Designing a minibinder for a Xanthomonas DUF4145 protein

The target is a DUF4145 domain-containing protein from Xanthomonas, or possibly one domain of it.

Target sequence: MSSALLEEALSELMLGFLLPNPSSSDSLFDGPTSPFGSFSSKIDGSFRLGLISHQFCRDLHLIRKIRNDVAHRPKGFTFEEPSAKARVLALTQSHGIFSRSPKWVEKRGEPSLQEQFLEAATWMIFFLAAERARVKGIHPRGLEFGYKASIDHESGLPPGAT

Starting binder sequence: STSELIVEILVDPNEFTAREEGVTDEDIIEELREEFRADLRELFRRAKKGEIKSNKEFIKNLIKIVEKHLKNIEEA

Co-folded model of the target and the binder:
């Protein structure tokens, strides 16, 4: 669930930056083979467009890898597994405002790894929402192709017909 | 569910607004942050009640709330 909100927030951020799509369907985002149709492609695309930092991109991939483990092993997955635990602790270093707060821990008790993961994902969702609210869309930089075929008045043929 | 747990973690918007400016737990929360907090609380209430129909709708509403808060800060 939290990864689905992150994916949607990345889509909104990219849509706010890119030129508006003139069509009712969006070939960049719609469909499983579209350039930005997956969580992974949205993460990498957002980084390469300059919309998120390299560290934030790495943190999103940590979340993606945890989501994939959960999806593949829903009954066997636990955050105590070494790789999942290491990823959650890394996320908490960057995003664990409450999880790392002695005051919050005194009030709520020690957070579980699942609670730490959910806090990090929540802050990242809000960060992306703030980035979307601030983003300035790009200006069109592609020049119109200004070449116009002219008729060769002596031959009556378009240029290049011969 | 995971979505409900996230909403419960965010029920205390005082702690949330402390982060957005890089402030510590000791920092004072301003009047404009109270309005932002109220808007977030209402969005999460709607989500808990099932009034938000999709992740896209939730994110779009969240962006509007954040945008309003940023404009309010700029005008102050």
């Amino acid at each position: 669930m939290s990864s689905a909100l992150l994916e949607e927030a990345l889509s909104e951020l990219m849509l706010g930056f890119l030129l508006p799509n003139p069509s009712s369907s969006d070939s960049l985002f719609d469909g499983p083979t579209s350039p930005f149709g997956s969580f992974s492609s949205k993460i990498d695309g957002s980084f390469r467009l300059g919309l998120i930092s390299h560290q934030f991109c790495r943190d999103l991939h940590l979340i993606r890898k945890i989501r994939n483990d959960v999806a593949h092993r829903p009954k066997g997955f636990t955050f105590e597994e070494p790789s999942a635990k290491a990823r959650v602790l890394a996320l908490t270093q960057s995003h664990g405002i409450f999880s790392r707060s002695p005051k919050w821990v005194e009030k709520r008790g020690e957070p579980s790894l699942q609670e730490q993961f959910l806090e990090a994902a929540t802050w990242m969702i809000f960060f992306l929402a703030a980035e979307r609210a601030r983003v300035k869309g790009i200006h069109p930089r592609g020049l119109e192709f200004g070449y116009k075929a002219s008729i060769d008045h002596e031959s009556g043929l378009p240029p290049g017909a011969t | 569910s995971t979505s409900e747990l996230i909403v419960e973690i965010l029920v205390d918007p005082n702690e949330f607004t402390a982060r957005e400016e890089g402030v510590t737990d000791e920092d004072i929360i301003e009047e404009l942050r109270e309005e932002f907090r109220a808007d977030l609380r209402e969005l999460f209430r709607r989500a808990k009640k099932g009034e938000i129909k999709s992740n896209k709708e939730f994110i779009k509403n969240l962006i509007k709330i954040v945008e309003k808060h940023l404009k309010n800060i700029e005008e102050a």

All structures here are computer models, and the effects on binding are predicted from them rather than measured.

Q: What does L5K, in the binder's first helix, do to the starting design?

A: Predicted binding is about the same, so the starting design remains the incumbent, the best design so far. The binder's Leu5 rests against target Leu118, whereas lysine only grazes it. This hydrophobic contact seems to contribute little here.

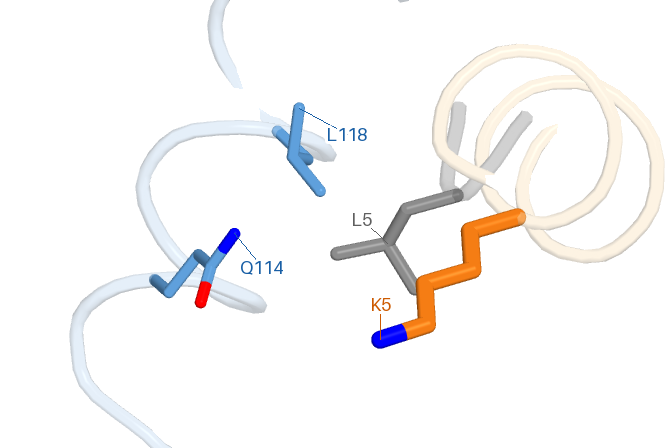
L5K near target Gln114 and Leu118, with the old side chain in gray, the new one in orange and target residues in blue. Dashes in these pictures mark polar contacts in a single prediction; the text goes by what most predictions agree on, which may be fewer bonds.

Q: How does E15Q, further along that helix, compare?

A: The mutant is about as likely to bind, by the model, and is set aside. Glutamate and glutamine both just brush target Trp123. The binder shifts its position, but removing the negative charge brings no evident benefit.

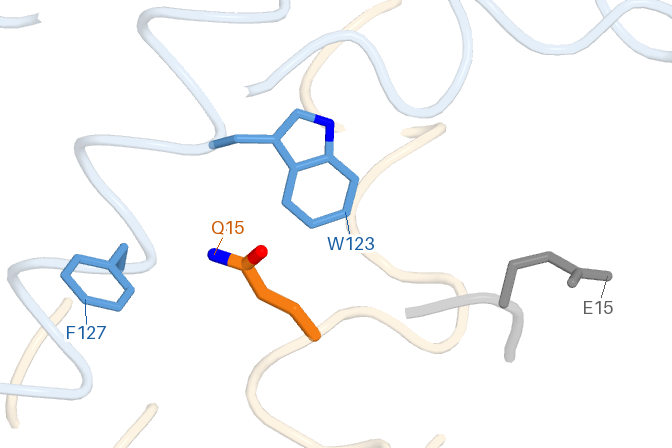
E15Q near target Trp123 and Phe127, with the old binder laid onto the new pose.

Q: What happens with L40I in the second helix?

A: It leaves predicted binding essentially unchanged and is not kept. The binder's Leu40 lies against target Phe126, while isoleucine, equally hydrophobic but branched closer to the backbone, hardly reaches the ring. Close contact from this position appears dispensable.

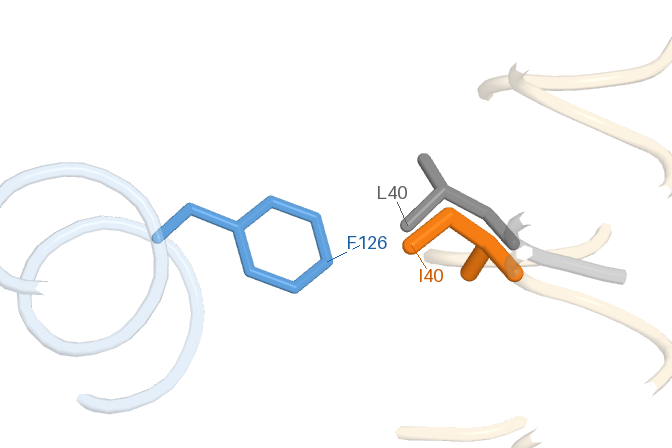
L40I beside target Phe126.

Q: And F44L, a turn further along?

A: This mutant is a far poorer predicted binder and is discarded. The binder's Phe44 has no consistent contact with the target, yet with leucine the model cannot place the binder confidently. Interface contacts do not explain this. The aromatic ring may fill space between the binder's own helices and hold them in shape.

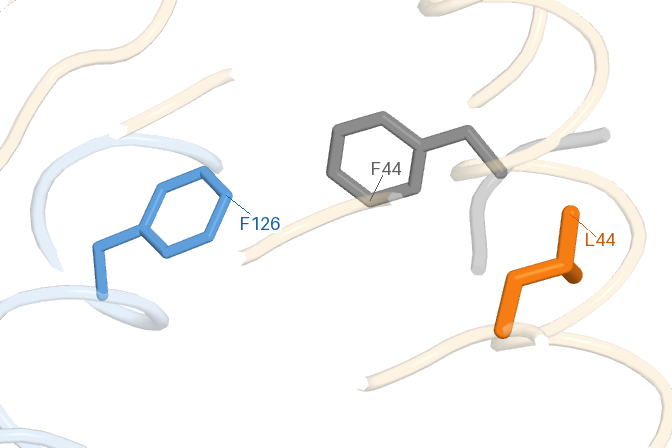
F44L near target Phe126, with the mutant laid onto the earlier design's pose.

Q: What is the effect of E15L?

A: The predicted stability of the complex hardly changes, and the incumbent stands. Glu15 of the binder skims target Trp123, and leucine makes no lasting contact with the target. A hydrophobic side chain probably gains little unless it is held against a matching surface.

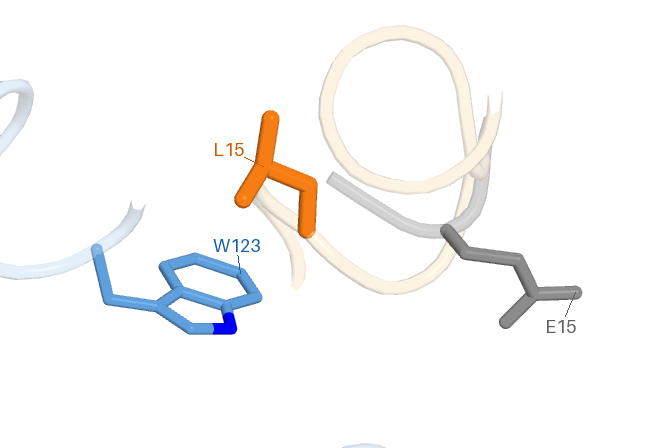
E15L near target Trp123, with the old binder laid onto the new pose.

Q: How does the third helix respond to I59H?

A: The mutation is predicted to weaken binding greatly and is dropped. The binder's Ile59 nestles among target Leu5, Glu8, Ala9 and Glu12; with histidine, no reliable placement emerges. A flat, polar ring plausibly fits poorly against Leu5, Ala9 and the carbon stems of the glutamates.

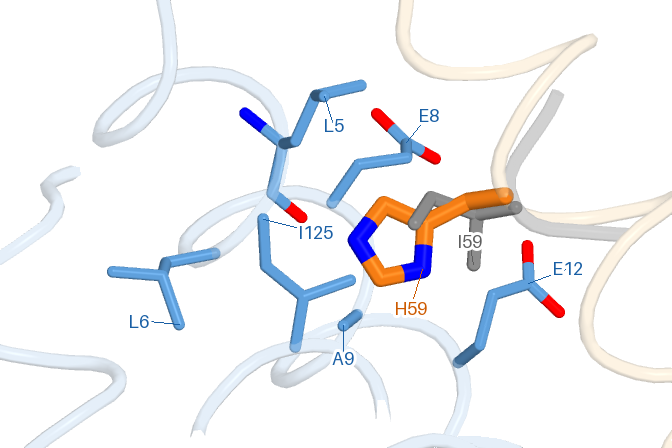
I59H near target Leu5, Glu8, Ala9 and Glu12, with the mutant laid onto the earlier design's pose.

Q: What about I59T at the same position?

A: It is much less likely to bind than the incumbent, by the model, so isoleucine stays. Threonine retains the contacts with target Glu8 and Ala9 but loses Leu5 and Glu12. It branches like isoleucine, yet is shorter and carries a hydroxyl. Together with histidine, it suggests that this site needs a nonpolar side chain of the right shape and reach.

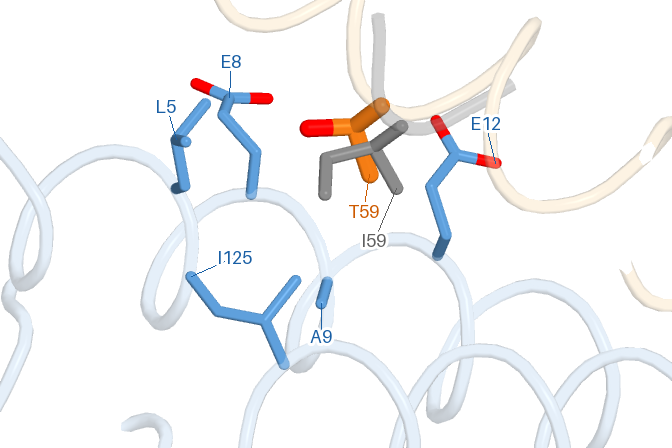
I59T among target Leu5, Glu8, Ala9 and Glu12.

Q: What follows from N55A, near the start of the third helix?

A: The mutant is a far better predicted binder and becomes the incumbent. The binder's Asn55 lies against target Leu5, whereas alanine meets target Ala4.

Distant contacts change too. The binder's Ile9 takes over from Ile6 against target Thr122, and its Pro13 reaches target Phe98 and Trp123, while its Leu62 leaves target Phe126 and Ala129. Alanine favors a helical backbone more than asparagine does, so the gain may come from how the helix settles as well as from the new local contact.

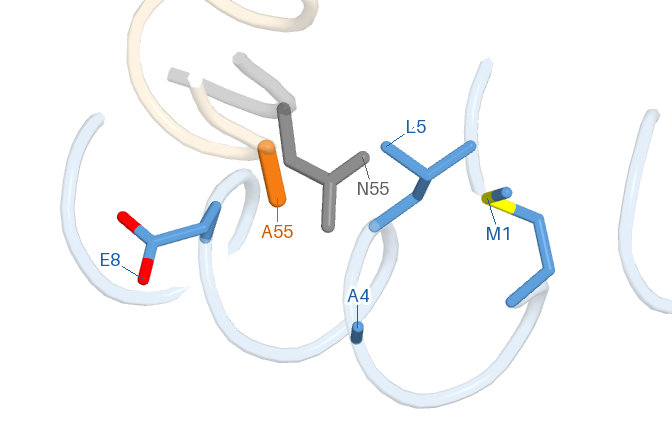
N55A beside target Ala4, Leu5 and Glu8.

Q: Starting from this incumbent, what does A55S do?

A: It is predicted to destabilize the complex severely, and alanine is retained. Serine contacts target Glu8 instead of Ala4, and the binder moves. Its Leu5 and Ile9 lose target Trp104, and its Ile6 trades target Leu118 for Thr122. Its Leu40 and Leu62 return to target Phe126, recalling the starting design. Serine is small, so smallness cannot be enough; like asparagine, it is a weaker helix former, which may matter here.

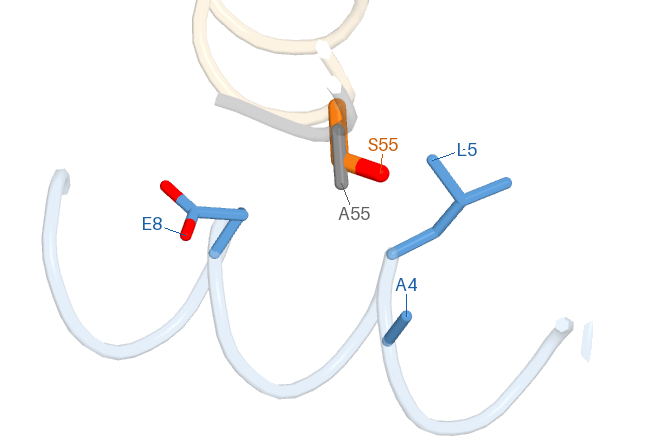
A55S beside target Ala4, Leu5 and Glu8.

Q: What comes of E67K, later in the third helix?

A: The result is a poorer predicted binder, which is not carried forward. Both side chains touch target Ala133, but lysine brings a positive charge close to target Arg132. Repulsion is a plausible cause. The pose also shifts: the binder's Leu5 and Ile9 lose target Leu118, while gaining target Arg108 and Phe98, respectively.

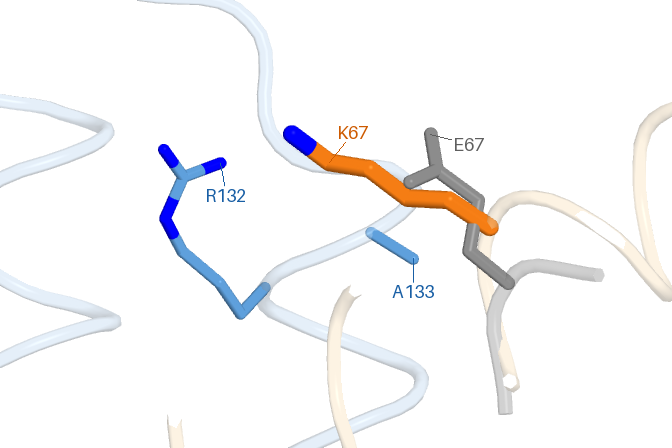
E67K beside target Arg132 and Ala133.

Q: How does P13A, in the first helix, fare?

A: It is predicted to strengthen binding, and N55A/P13A becomes the incumbent. The binder's Pro13 contacts target Phe98 and Trp123, whereas alanine sits against Trp123 and Phe126. Nearby, the binder's Asn14 gains target Phe126 and its Phe16 gains target Trp123, although a salt bridge from its Asp12 to target Lys107 disappears. Replacing proline restores a backbone hydrogen-bond donor and relaxes a constraint, perhaps letting this stretch lie closer to the aromatic rings.

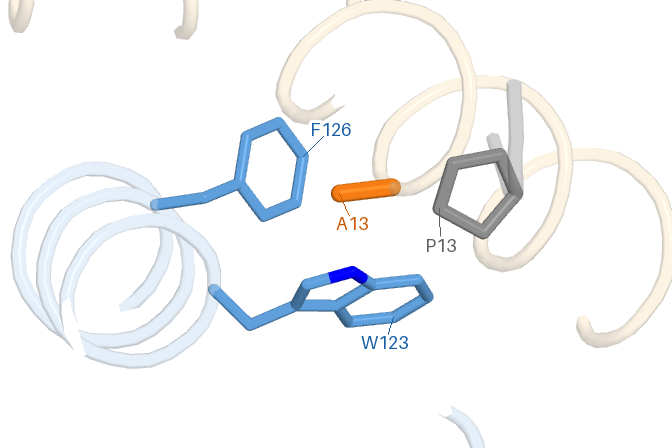
P13A beside target Trp123 and Phe126, with the old binder laid onto the new pose.

Q: What does L5F do in this background?

A: Predicted binding stays about level, and leucine is kept. The binder's Leu5 now touches target Trp104, Arg108 and Leu118. Phenylalanine keeps Trp104 and Leu118 and exchanges Arg108 for Glu115. A close approach of like charges, binder Arg33 and target Lys103, also vanishes without evident benefit. Considering the earlier lysine as well, position 5 seems tolerant.

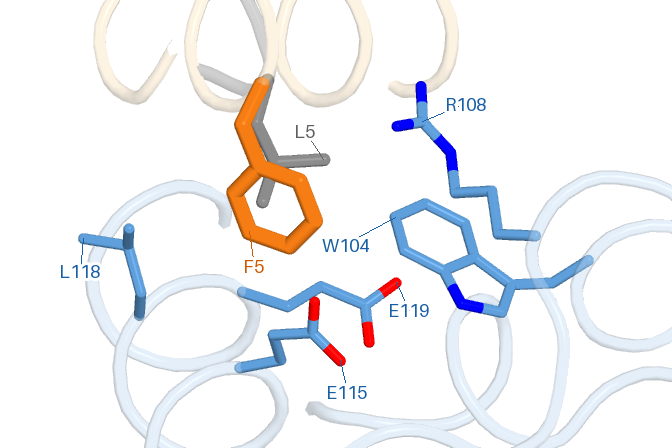
L5F among target Trp104, Arg108, Glu115 and Leu118.

Q: What is the outcome of I9K, one turn along?

A: The mutant is neither a better nor a poorer predicted binder to any clear degree, so the incumbent holds. The binder's Ile9 contacts target Trp104, Glu119 and Thr122. Lysine keeps the latter two, forms a salt bridge with Glu119 and adds a hydrogen bond involving the backbone with target Trp123. However, both it and the binder's Leu5 lose Trp104. The polar gains may simply offset the lost hydrophobic packing.

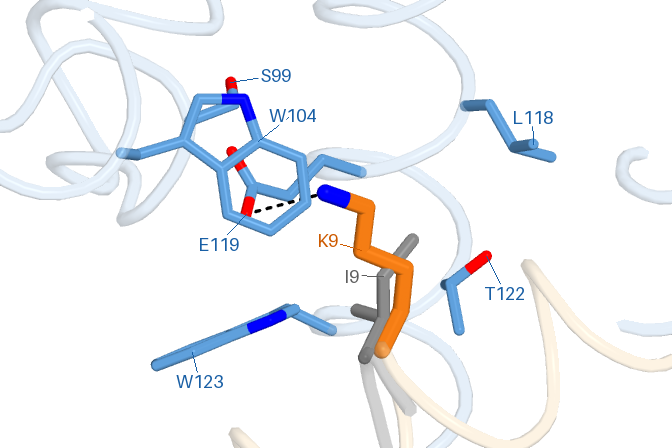
I9K among target Trp104, Glu119, Thr122 and Trp123.

Q: And the neighboring mutation, E8K?

A: It has little effect on predicted binding and is left out. The binder's Glu8 only brushes target Arg108, and lysine has no persistent target contact. Elsewhere, the binder's Leu70 picks up target Arg134. Unlike the charge reversal at position 67, this one probably leaves lysine free to avoid the nearby arginine.

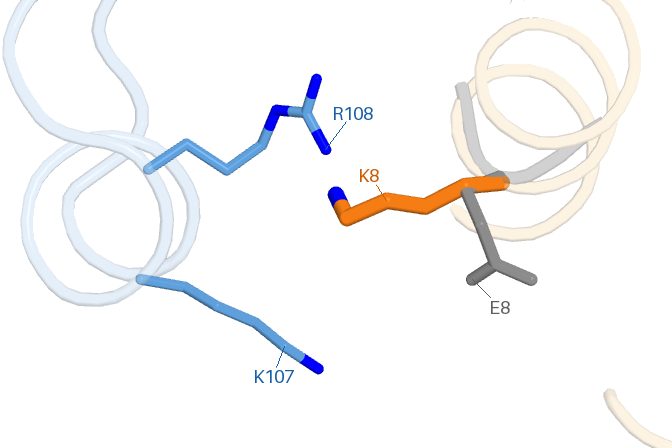
E8K near target Lys107 and Arg108.

Q: What does T17I bring?

A: The complex is predicted to be about as stable as before, and the incumbent is unchanged. The binder's Thr17 makes glancing contact with target Phe126, while isoleucine packs against it, and the binder's Leu70 again gains target Arg134. Other binder residues already surround Phe126, so further coverage may add little.

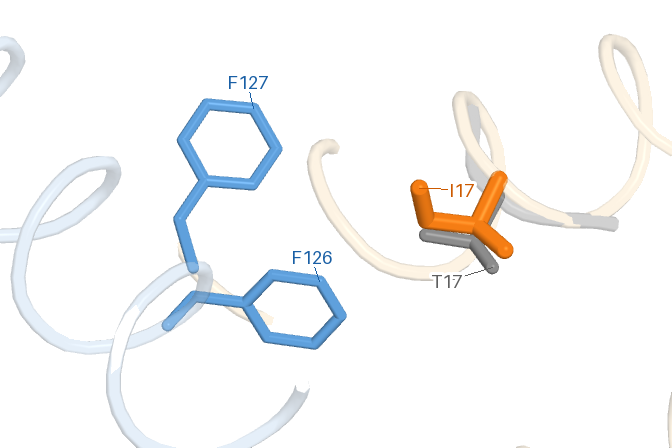
T17I beside target Phe126 and Phe127.

Q: How does F16A compare with the incumbent?

A: The two are about equally likely to bind, by the model, and phenylalanine stays. Alanine still touches target Trp123, as the binder's Phe16 does, and the binder's Ile59 regains target Glu12. The large ring at position 16 apparently contributes little that a methyl group cannot.

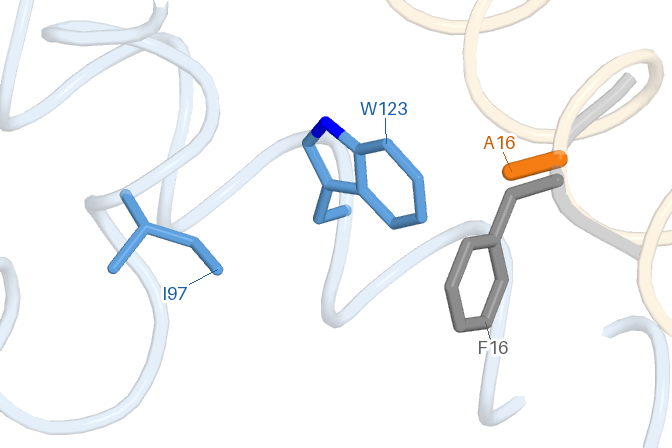
F16A near target Ile97 and Trp123.

Q: What happens with A55Q?

A: Predicted binding is much the same, so alanine remains. Glutamine contacts target Leu5 rather than Ala4, and the binder's Lys56 loses target Glu8. A larger, polar residue is therefore acceptable, and contact with Ala4 is not essential. Helix preference is one explanation that fits all four residues tried here, since alanine and glutamine favor helices more than asparagine and serine do.

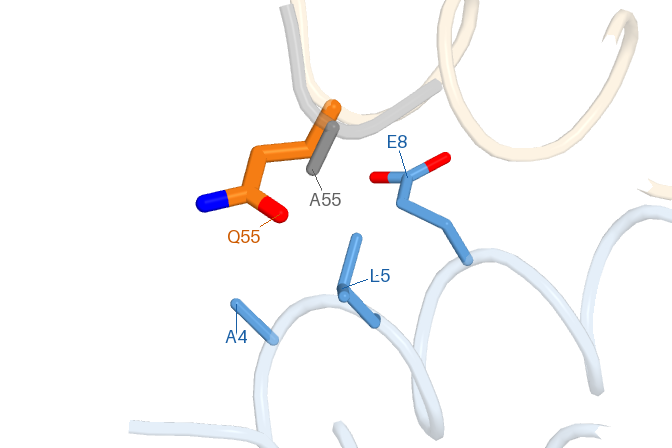
A55Q beside target Ala4, Leu5 and Glu8.

The best design overall is N55A/P13A, a far better predicted binder than the starting design, with a confidently modelled interface.

Final binder sequence: STSELIVEILVDANEFTAREEGVTDEDIIEELREEFRADLRELFRRAKKGEIKSAKEFIKNLIKIVEKHLKNIEEA

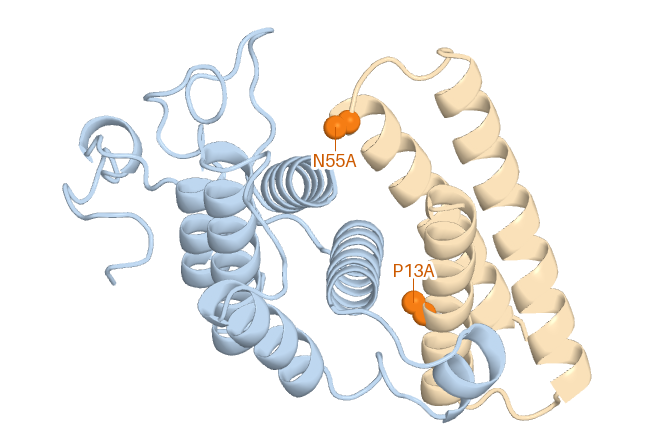
The whole final complex, with the target in pale blue, the binder in pale orange and the side chains at binder positions 13 and 55 as orange spheres.

The predictions favor a binder that covers this largely helical site with two of its own helices. In the third helix, Ile59 fits against target Leu5, Glu8 and Ala9, and appears to need its nonpolar shape. Position 55 does best with alanine or glutamine, both good helix formers. Binder Ile63, Val66 and Leu70, which were not varied, extend the hydrophobic surface over target Ala129 and Ala130, and glutamate is preferred to lysine at position 67, near target Arg132.

In the first helix, binder Leu5, Ile6, Ile9 and Leu10 cover target Trp104, Leu118, Thr122 and Phe126, and alanine is favored over proline at position 13, against target Trp123 and Phe126. Positions 5, 8, 9, 16 and 17 accept the changes tried without a predicted gain. Position 15 is also tolerant in the starting design, though it was not retested with the salt bridge it makes to target Lys103 in the final model.

The predictions argue against histidine or threonine at binder position 59, asparagine or serine at 55, and a positive charge beside target Arg132. They also favor keeping the binder's Phe44, which seems to support the interface without being part of it.